A binder at this site faced a surface of mixed chemistry, in which aspartates and glutamates lay among aromatic, aliphatic and proline side chains on helices and loops. Covering the nonpolar patches risked stripping water from the neighboring carboxylates without offering them new partners. The target was a putative DNA-binding transcriptional regulator from Halogranum, and the binder was a nanobody.

Target sequence: MTQEPVDDIVDATYCALCKHGYAEMTMQNIADECDKSKAALHYHFDSKQALLETFLDALLDNFEDNIADLDGDDPVERLFHLVEYVLTPPADDDGTPDAEFKTAILELKAQAPYESVYRKRLTAFDEYLCARIETLVADGIDEGLVVAERDPEDVATFIKTYLTGAQTRFVATGAPFEESHRLLVEYIRTELLVDGVNVDVSEVPA

Starting nanobody: QVQLVETGGGLVQPGGSLRLSCTASGFYMILNTLTWYRQAPGKQRELVAVIRLINGGTNYTDSVRGRFTISRDNTKNMVYLQMNSLKPEDTAVYYCNVYYGSSWGQGTQVTVSS

Modelled complex:
């Protein structure tokens, strides 16, 4: 993994996406955020699309690192932390950078049927998240915390699909992700956990 | 992969102030949310404050809201926790970590006593 030049571009691209969105963002907007000329960026990247591919790779690497080592005493606690991590509470005061970034990601998903390189990277995000959920559910079954009747792959698919829908509703209609999070936690407690298992999920960002 | 080192703890009188520092390093650090946690003797570790490194967005647990301020200095790869109006119940080991990170450093001790 490279660090310093990629970090500058990742920072600049994130900021430019938050300010302009996917459709309106230009190479000049990104150059403005990282104190480089547009020509300097074009030396390394032929297009906005090529730069976004590098950006998505950085996002995936960071995502994988963070969810591989989730805090939690048992697999169910780690599953609750994973769900909260993926839904990410908004920035508390104005919410704008995170909401605007989620909007840009939804725009990229809309392009994925037409842009195989976006589709490849978005598929990698989806597959990694599903695999992580599946593992936590299977470990929960092995530890007697999750009911054995549930297929871990089916549960992972359900939860991933729910998370995707919650993010889309937040962006598209303003539906609060806190409600979607609470309902998913309630589903896990009532449908997946063995009777009598009680796992607290209590964290600062409300 | 992410390396975080806490400093700045110490002994302080009630009503006093301390500033804790967290040095952050690792790949793609800017994409992360950094947190301060604390653990008092015999208690579970609790989250105190968070900062999203890319834009500086913050949040706090209710018991410290208005008294503690989390901030960042991107040019130094530093995150700070300014703790004002300290109370004896703020006595704990304070840890810096990525949000929900499972790897913990040694922390820095804050003791508020007369």
């Amino acid at each position: 993994m490279t660090q310093e030049p990629v970090d500058d571009i990742v920072d600049a691209t994130y900021c430019a996406l938050c300010k302009h969105g996917y459709a309106e963002m230009t190479m000049q907007n990104i150059a403005d955020e990282c104190d480089k000329s547009k020509a300097a960026l074009h030396y390394h990247f032929d297009s906005k699309q090529a730069l976004l591919e590098t950006f998505l790779d950085a996002l995936l690497d960071n995502f994988e690192d963070n969810i591989a080592d989730l805090d939690g005493d048992d697999p169910v606690e780690r599953l609750f932390h994973l769900v909260e991590y993926v839904l990410t509470p908004p920035a508390d005061d104005d919410g704008t950078p995170d909401a605007e970034f989620k909007t840009a990601i939804l725009e990229l998903k809309a392009q994925a049927p037409y842009e195989s390189v976006y589709r490849k990277r978005l598929t990698a995000f989806d597959e990694y998240l599903c695999a992580r959920i599946e593992t936590l559910v299977a470990d929960g079954i092995d530890e007697g915390l999750v009911v054995a009747e549930r297929d871990p792959e089916d549960v992972a698919t359900f939860i991933k699909t729910y998370l995707t829908g919650a993010q889309t509703r937040f962006v598209a209609t303003g539906a609060p992700f806190e409600e979607s999070h609470r309902l998913l936690v309630e589903y896990i407690r009532t449908e997946l956990l063995v009777d009598g298992v009680n796992v607290d999920v209590s964290e600062v960002p409300a | 992969q992410v390396q975080l080192v806490e400093t700045g703890g110490g002994l302080v009188q009630p009503g006093g102030s301390l500033r804790l520092s967290c040095t952050a390093s690792g790949f793609y650090m800017i994409l992360n949310t950094l947190t301060w946690y604390r653990q008092a003797p015999g208690k579970q570790r609790e989250l105190v404050a968070v900062i999203r490194l890319i834009n500086g967005g913050t949040n706090y647990t209710d018991s410290v809201r208005g008294r503690f301020t989390i901030s960042r200095d991107n040019t130094k790869n530093m995150v700070y926790l300014q703790m004002n109006s300290l109370k004896p119940e703020d006595t704990a080991v304070y840890y810096c970590n990525v949000y929900y990170g499972s790897s913990w450093g040694q922390g820095t001790q804050v003791t508020v006593s007369s």

All structures were computed, and every verdict on binding was a prediction from the modeled interface, not a measurement. Numbering ran sequentially along each chain rather than by an antibody scheme. Below, target residues are marked as such, and all others belong to the nanobody. Each variant was built on and compared with the best design so far, the incumbent, and its edits were kept only if it took that place.

## Variant 1

L31F/G57S weakened predicted binding. L31 in CDR1 had rested against target V10, L59 and N62, whereas G57 had no consistent partner. The variant could not be placed reliably, so crowding by the larger ring was only a possible explanation.

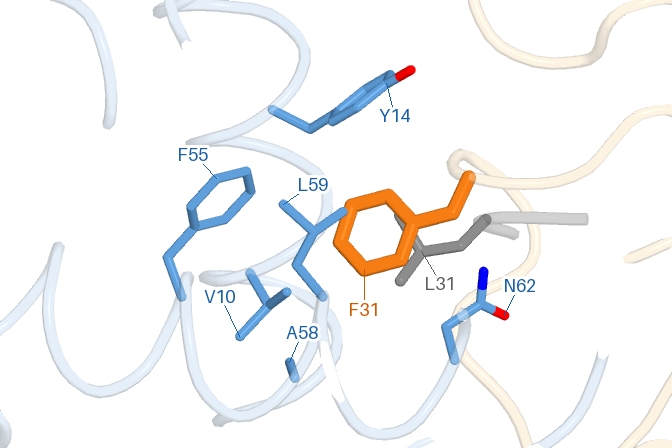
L31F near target V10, L59 and N62, with the old side chain gray, the new one orange and target residues blue. Here and below, any dashes link polar atoms that lie close in one sampled model; the text goes by what most predictions agree on, which may be fewer bonds.

## Variant 2

F27L/Y28F/T58I was predicted to be strongly deleterious. F27 had touched target T2, Y28 had lain against target A58 and D61, and T58 had grazed target D92. Hydroxyls near acidic residues were removed, but without a trustworthy model their importance was unclear.

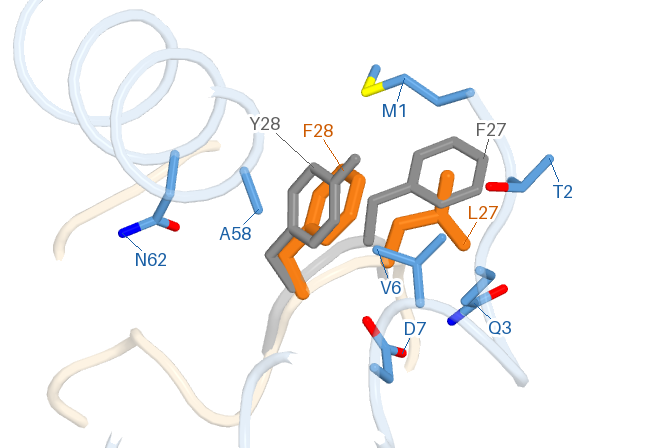
Y28F/F27L superposed on the earlier pose, near target T2, D7 and A58.

## Variant 3

With Y28R/N55E, predicted binding was much weaker, and no dependable arrangement emerged. The edits replaced a ring beside target A58 and D61 and introduced a carboxylate where N55 had met target P97. Repulsion from the acidic surface was plausible but unproven.

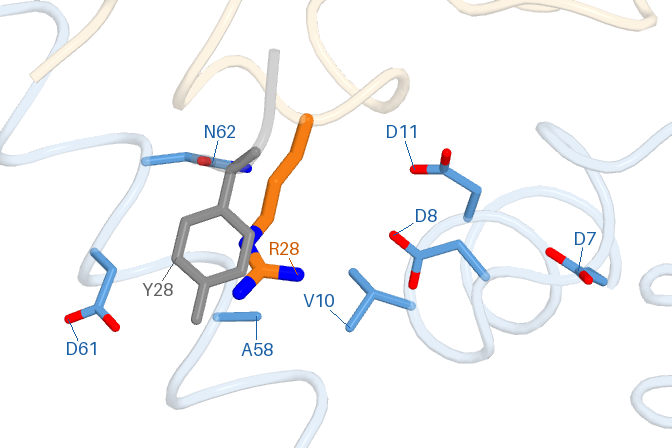
Y28R with target D7, D11, A58 and D61.

## Variant 4

Y28H/L31N/V98Y greatly weakened predicted binding and left the docking uncertain. Asparagine may have been too polar for leucine's place against target V10 and L59, although the ring at 28 also changed and bulk was added near target N66.

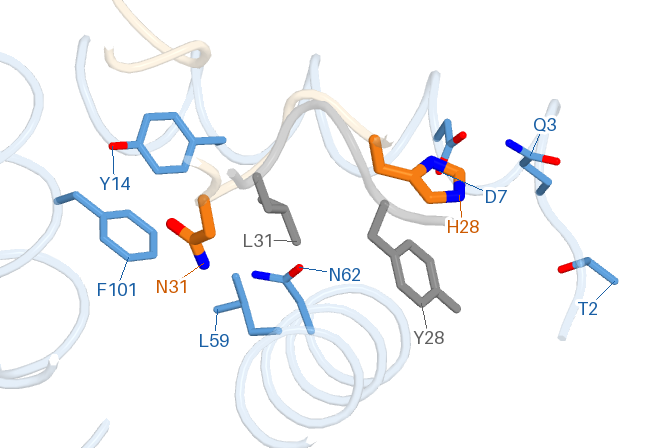
L31N/Y28H superposed on the earlier pose, near target D7, L59 and N62.

## Variant 5

L31Y/R52V/G101K was predicted to be highly deleterious, with no reliable complex. R52 and G101 had only brushed the target. As in variant 1, an aromatic replaced the well-packed L31, suggesting, without isolating, a preference for leucine.

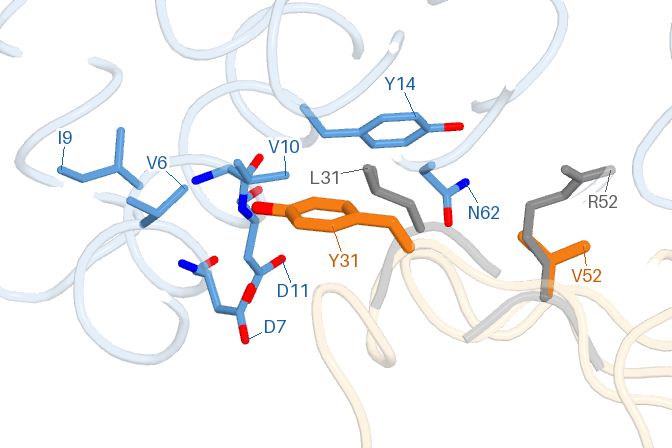
L31Y/R52V superposed on the earlier pose, near target V10, Y14 and N62.

## Variant 6

Y28R/L53K/Y100L strengthened predicted binding and became the incumbent. R28 traded tyrosine's contacts for salt bridges with target D7 and D11, a hydrogen bond to the target D7 backbone, and packing against target V10, which L31 released. K53 made only glancing contacts. In CDR3, L100 gave up the side-chain hydrogen bond to target E84 but kept backbone pairing with target D71 and extended its packing from target H81 and E84 to Y85. R52 also engaged target D92 and T96.

No edit could be credited alone, but the shared Y28R suggested that variant 3 had suffered from N55E or from the combination.

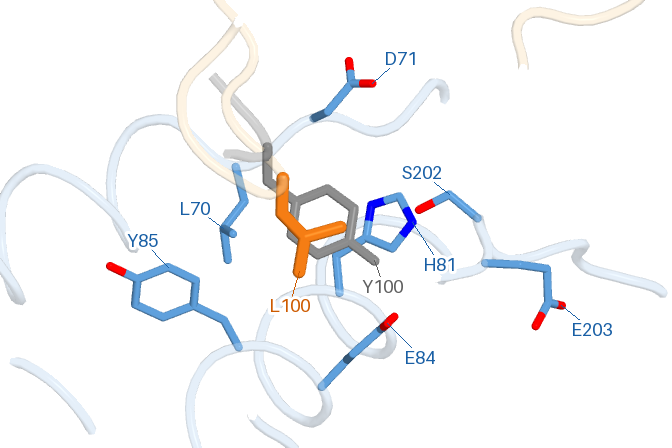
Y100L with target D71, H81, E84 and Y85.

## Variant 7

Predicted binding fell sharply with Y99D/S102R, and the placement became unreliable. Y99 had hydrogen-bonded to target E84 and packed against target Y85, P90 and V204, while S102 had bonded to target D69. Aspartate probably lost that packing and brought like charges together.

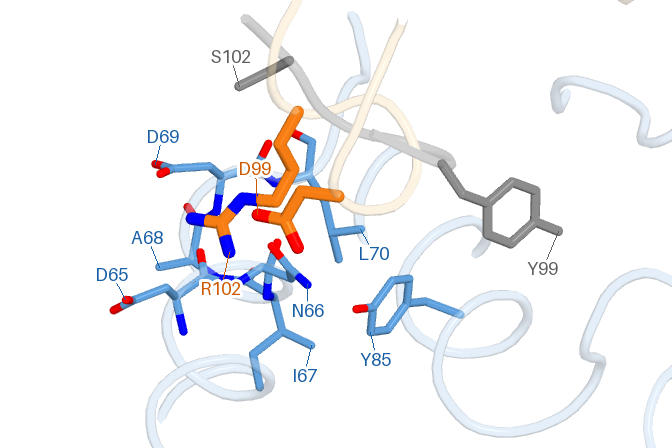
S102R/Y99D superposed on the earlier pose, near target D69, L70 and Y85.

## Variant 8

R28Y/R52H/K53I was predicted to be very deleterious and gave no credible complex. It removed the arginines paired with target D7, D11 and D92, along with the peripheral lysine, consistent with a role for positive charge at these acidic patches.

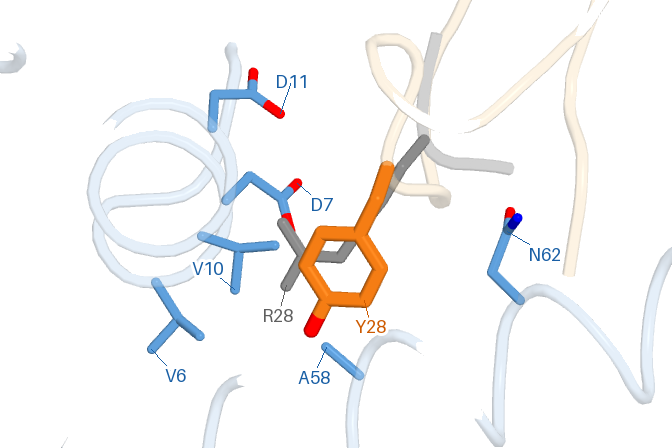
R28Y with target D7, V10 and D11.

## Variant 9

For R52A/V98Y/L100F, predicted binding was far weaker. Y98 gained a hydrogen bond to target D69, and F100 kept leucine's partners. However, A52 lost the salt bridge to target D92 and the bond to the target T96 backbone, while R28 loosened against target D7 and V10. These losses may have outweighed the gain.

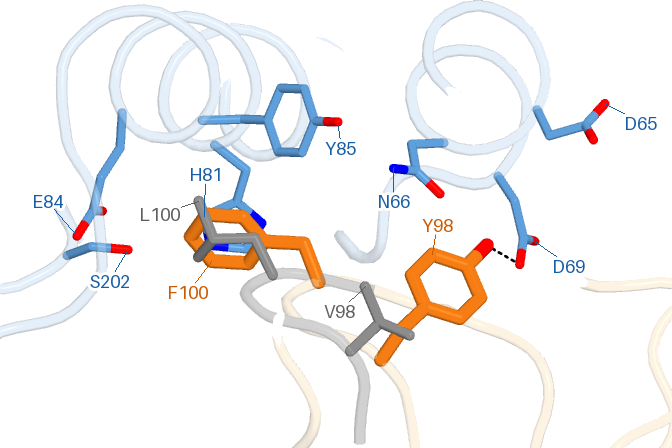
L100F/V98Y with target N66, D69, H81 and Y85.

## Variant 10

N55Q/S102G was predicted to be beneficial, and both edits entered the incumbent. Position 55 went from marginal contact to none that persisted. G102 retained backbone pairing with target D69 while shedding serine's other contacts, and W104 gained a hydrogen bond to target D71. Removing the side chain may have let CDR3 settle differently, though R65 lost its bond to target A206.

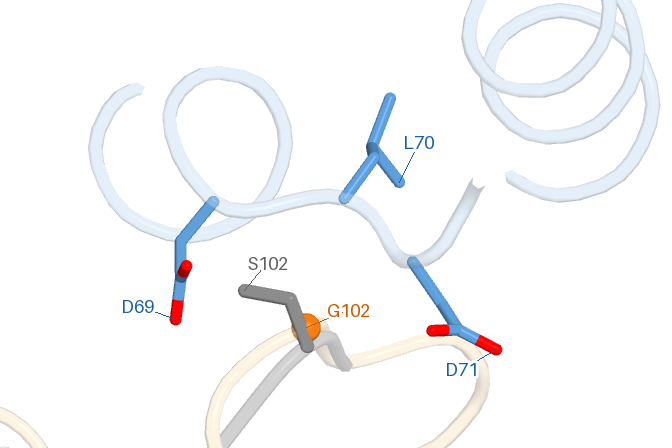
S102G with target D69, L70 and D71.

## Variant 11

N32S/L100F made predicted binding much weaker. Serine preserved the hydrogen bonds to target N62 and N66, and F100 additionally reached target V204. Yet Y99 lost its bond to target E84, and W104 its bond to target D71, so the larger ring may have displaced its neighbors.

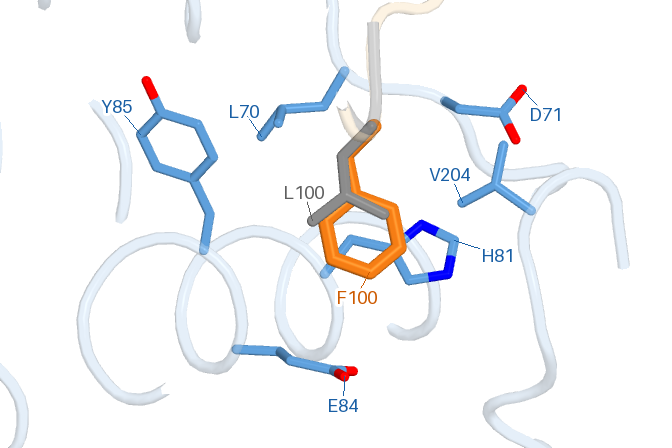
L100F with target H81, E84, Y85 and V204.

## Variant 12

R28Y/Y99H/L100V was predicted to be strongly deleterious. Y28 still touched target D7 but could not form a salt bridge. H99 kept the hydrogen bond to target E84 while losing target Y85, and the shorter V100 no longer packed against target E84. Charge pairing and surface coverage thus declined together.

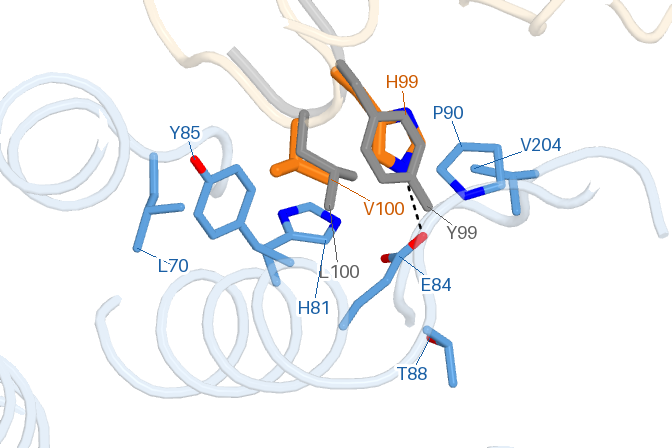
L100V/Y99H with target H81, E84, Y85 and P90.

## Variant 13

Under L31D/G101A, predicted binding weakened greatly, and the model was inconclusive. Aspartate replaced a leucine lying against target Y14 and N62, probably a costly place to bury charge. Alanine also restricted the backbone beside target D69 to D71.

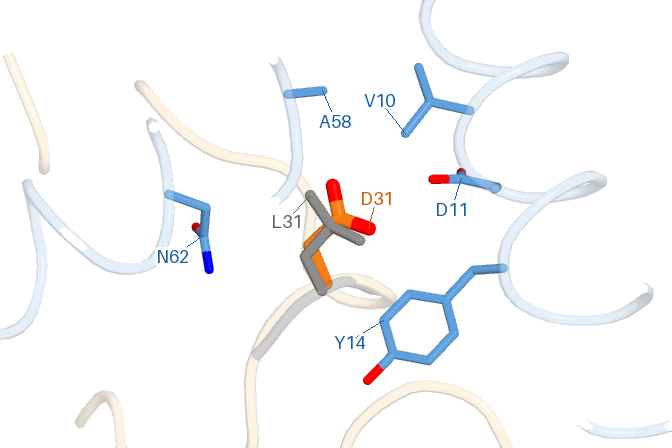
L31D superposed on the earlier pose, near target V10, Y14 and N62.

## Variant 14

I30S/Y99F/G102F was predicted to be highly deleterious, with no dependable docking. It shortened the side chain against target D11, removed the hydroxyl bonded to target E84, and added a ring where backbone met target D69. Their effects could not be separated.

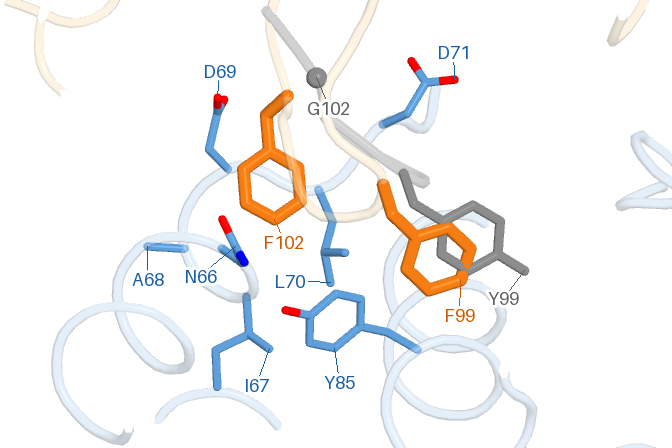
G102F/Y99F superposed on the earlier pose, near target D69, D71 and Y85.

## Variant 15

K53Y/Y99E left predicted binding far weaker and the complex unresolved. K53 had been peripheral, whereas Y99 had contacted target E84, Y85 and P90. As in variant 7, an acid replacing this ring was the likelier cause.

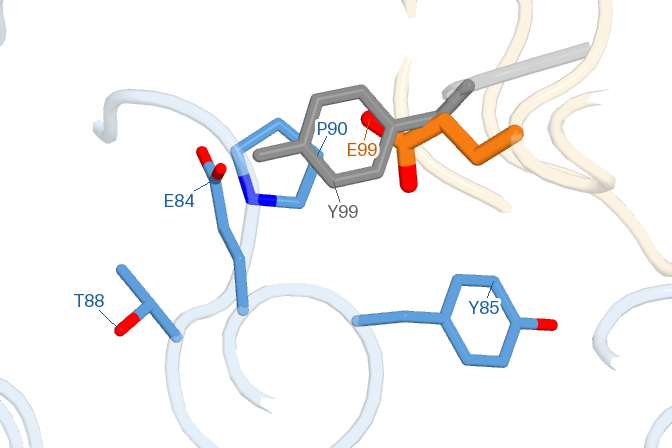
Y99E superposed on the earlier pose, near target E84, Y85 and P90.

## Variant 16

G102N/S103T weakened predicted binding. Both new residues hydrogen-bonded to target D69, and N102 added packing against target D69 and D71, but W104 lost its bond to target D71. The extra local contacts apparently brought no net benefit.

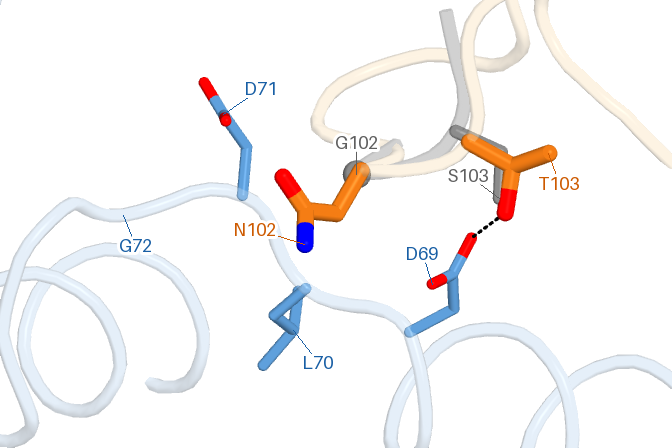
G102N/S103T with target D69, L70 and D71.

## Variant 17

With I54G/Y99W/S103K, predicted binding was stronger, and this variant became the incumbent. W99 lacked tyrosine's hydrogen bond but spread across target E84, Y85, P89, P90 and V204, suggesting that a broad ring mattered more than the hydroxyl. G54 largely withdrew from target Y14, which I30 now contacted. K103 exchanged a hydrogen bond to target D69 for packing against it. The benefit could not be assigned to one edit.

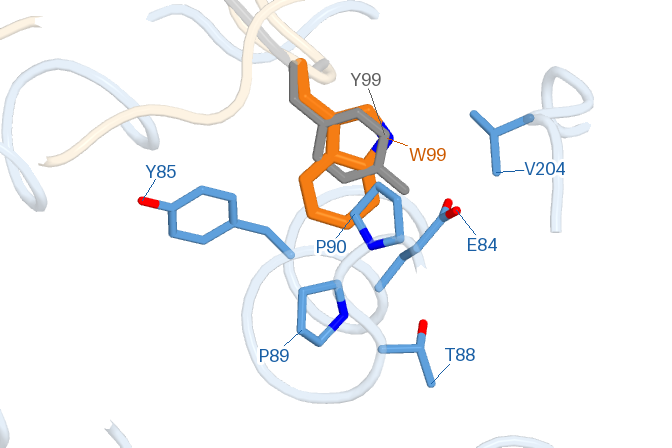
Y99W with target E84, Y85, P89, P90 and V204.

## Variant 18

L100F/G102D was predicted to be strongly deleterious. F100 kept the same partners, but D102 placed its carboxylate close to target D69, where repulsion was likely. Although K53 gained a salt bridge to target D98, CDR2 lost contacts with target A91, D92 and D93.

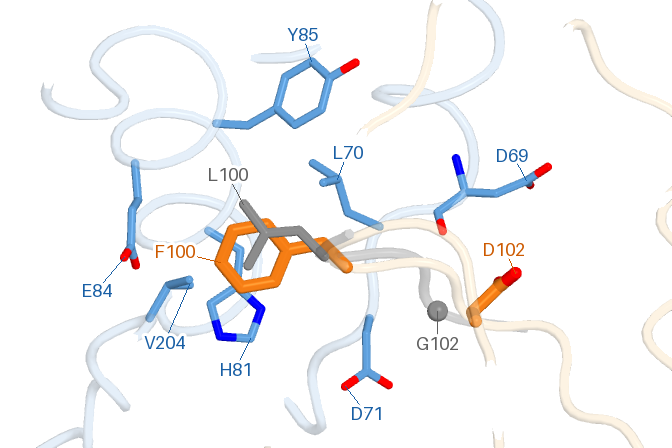
L100F/G102D with target D69, D71, H81 and Y85.

## The final design and the site's preferences

The best design was variant 17, which carried Y28R/L53K/I54G/N55Q/Y99W/Y100L/S102G/S103K. Its interface was modeled with confidence, and its predicted binding was far stronger than that of the starting nanobody.

Final nanobody: QVQLVETGGGLVQPGGSLRLSCTASGFRMILNTLTWYRQAPGKQRELVAVIRKGQGGTNYTDSVRGRFTISRDNTKNMVYLQMNSLKPEDTAVYYCNVWLGGKWGQGTQVTVSS

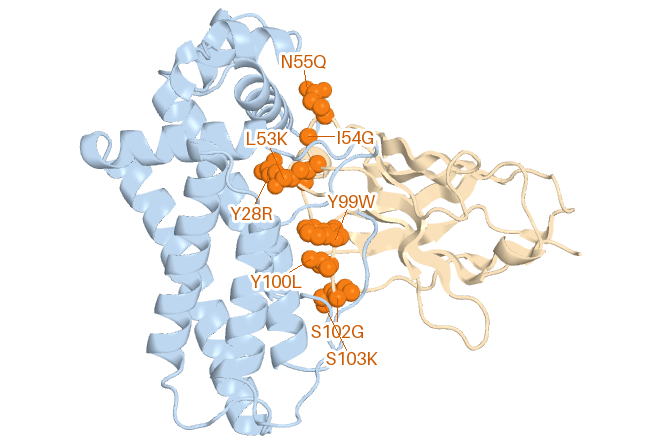
The final complex, with the target pale blue, the nanobody pale orange and side chains differing from the start shown as orange spheres.

Since edits always came in groups, the preferences were inferences. In CDR1, the predictions favored arginine at 28 against target D7, aliphatic residues at 30 and 31 against target Y14, and asparagine at 32 bonding to target N62 and N66. In CDR2, they favored R52 paired with target D92, beside T58 and N59 bonding to the backbone of the same target loop. L47 and V50 provided nonpolar cover for target P205.

In CDR3, the predictions favored a broad aromatic at 99 over target Y85, P89 and P90, leucine at 100 against target H81 and Y85, and glycine at 102, with the backbones of 100 and 102 pairing with target D71 and D69. They disfavored variants that removed the arginines at 28 or 52, replaced L31, put phenylalanine at 100, or introduced an acid at 31, 55, 99 or 102.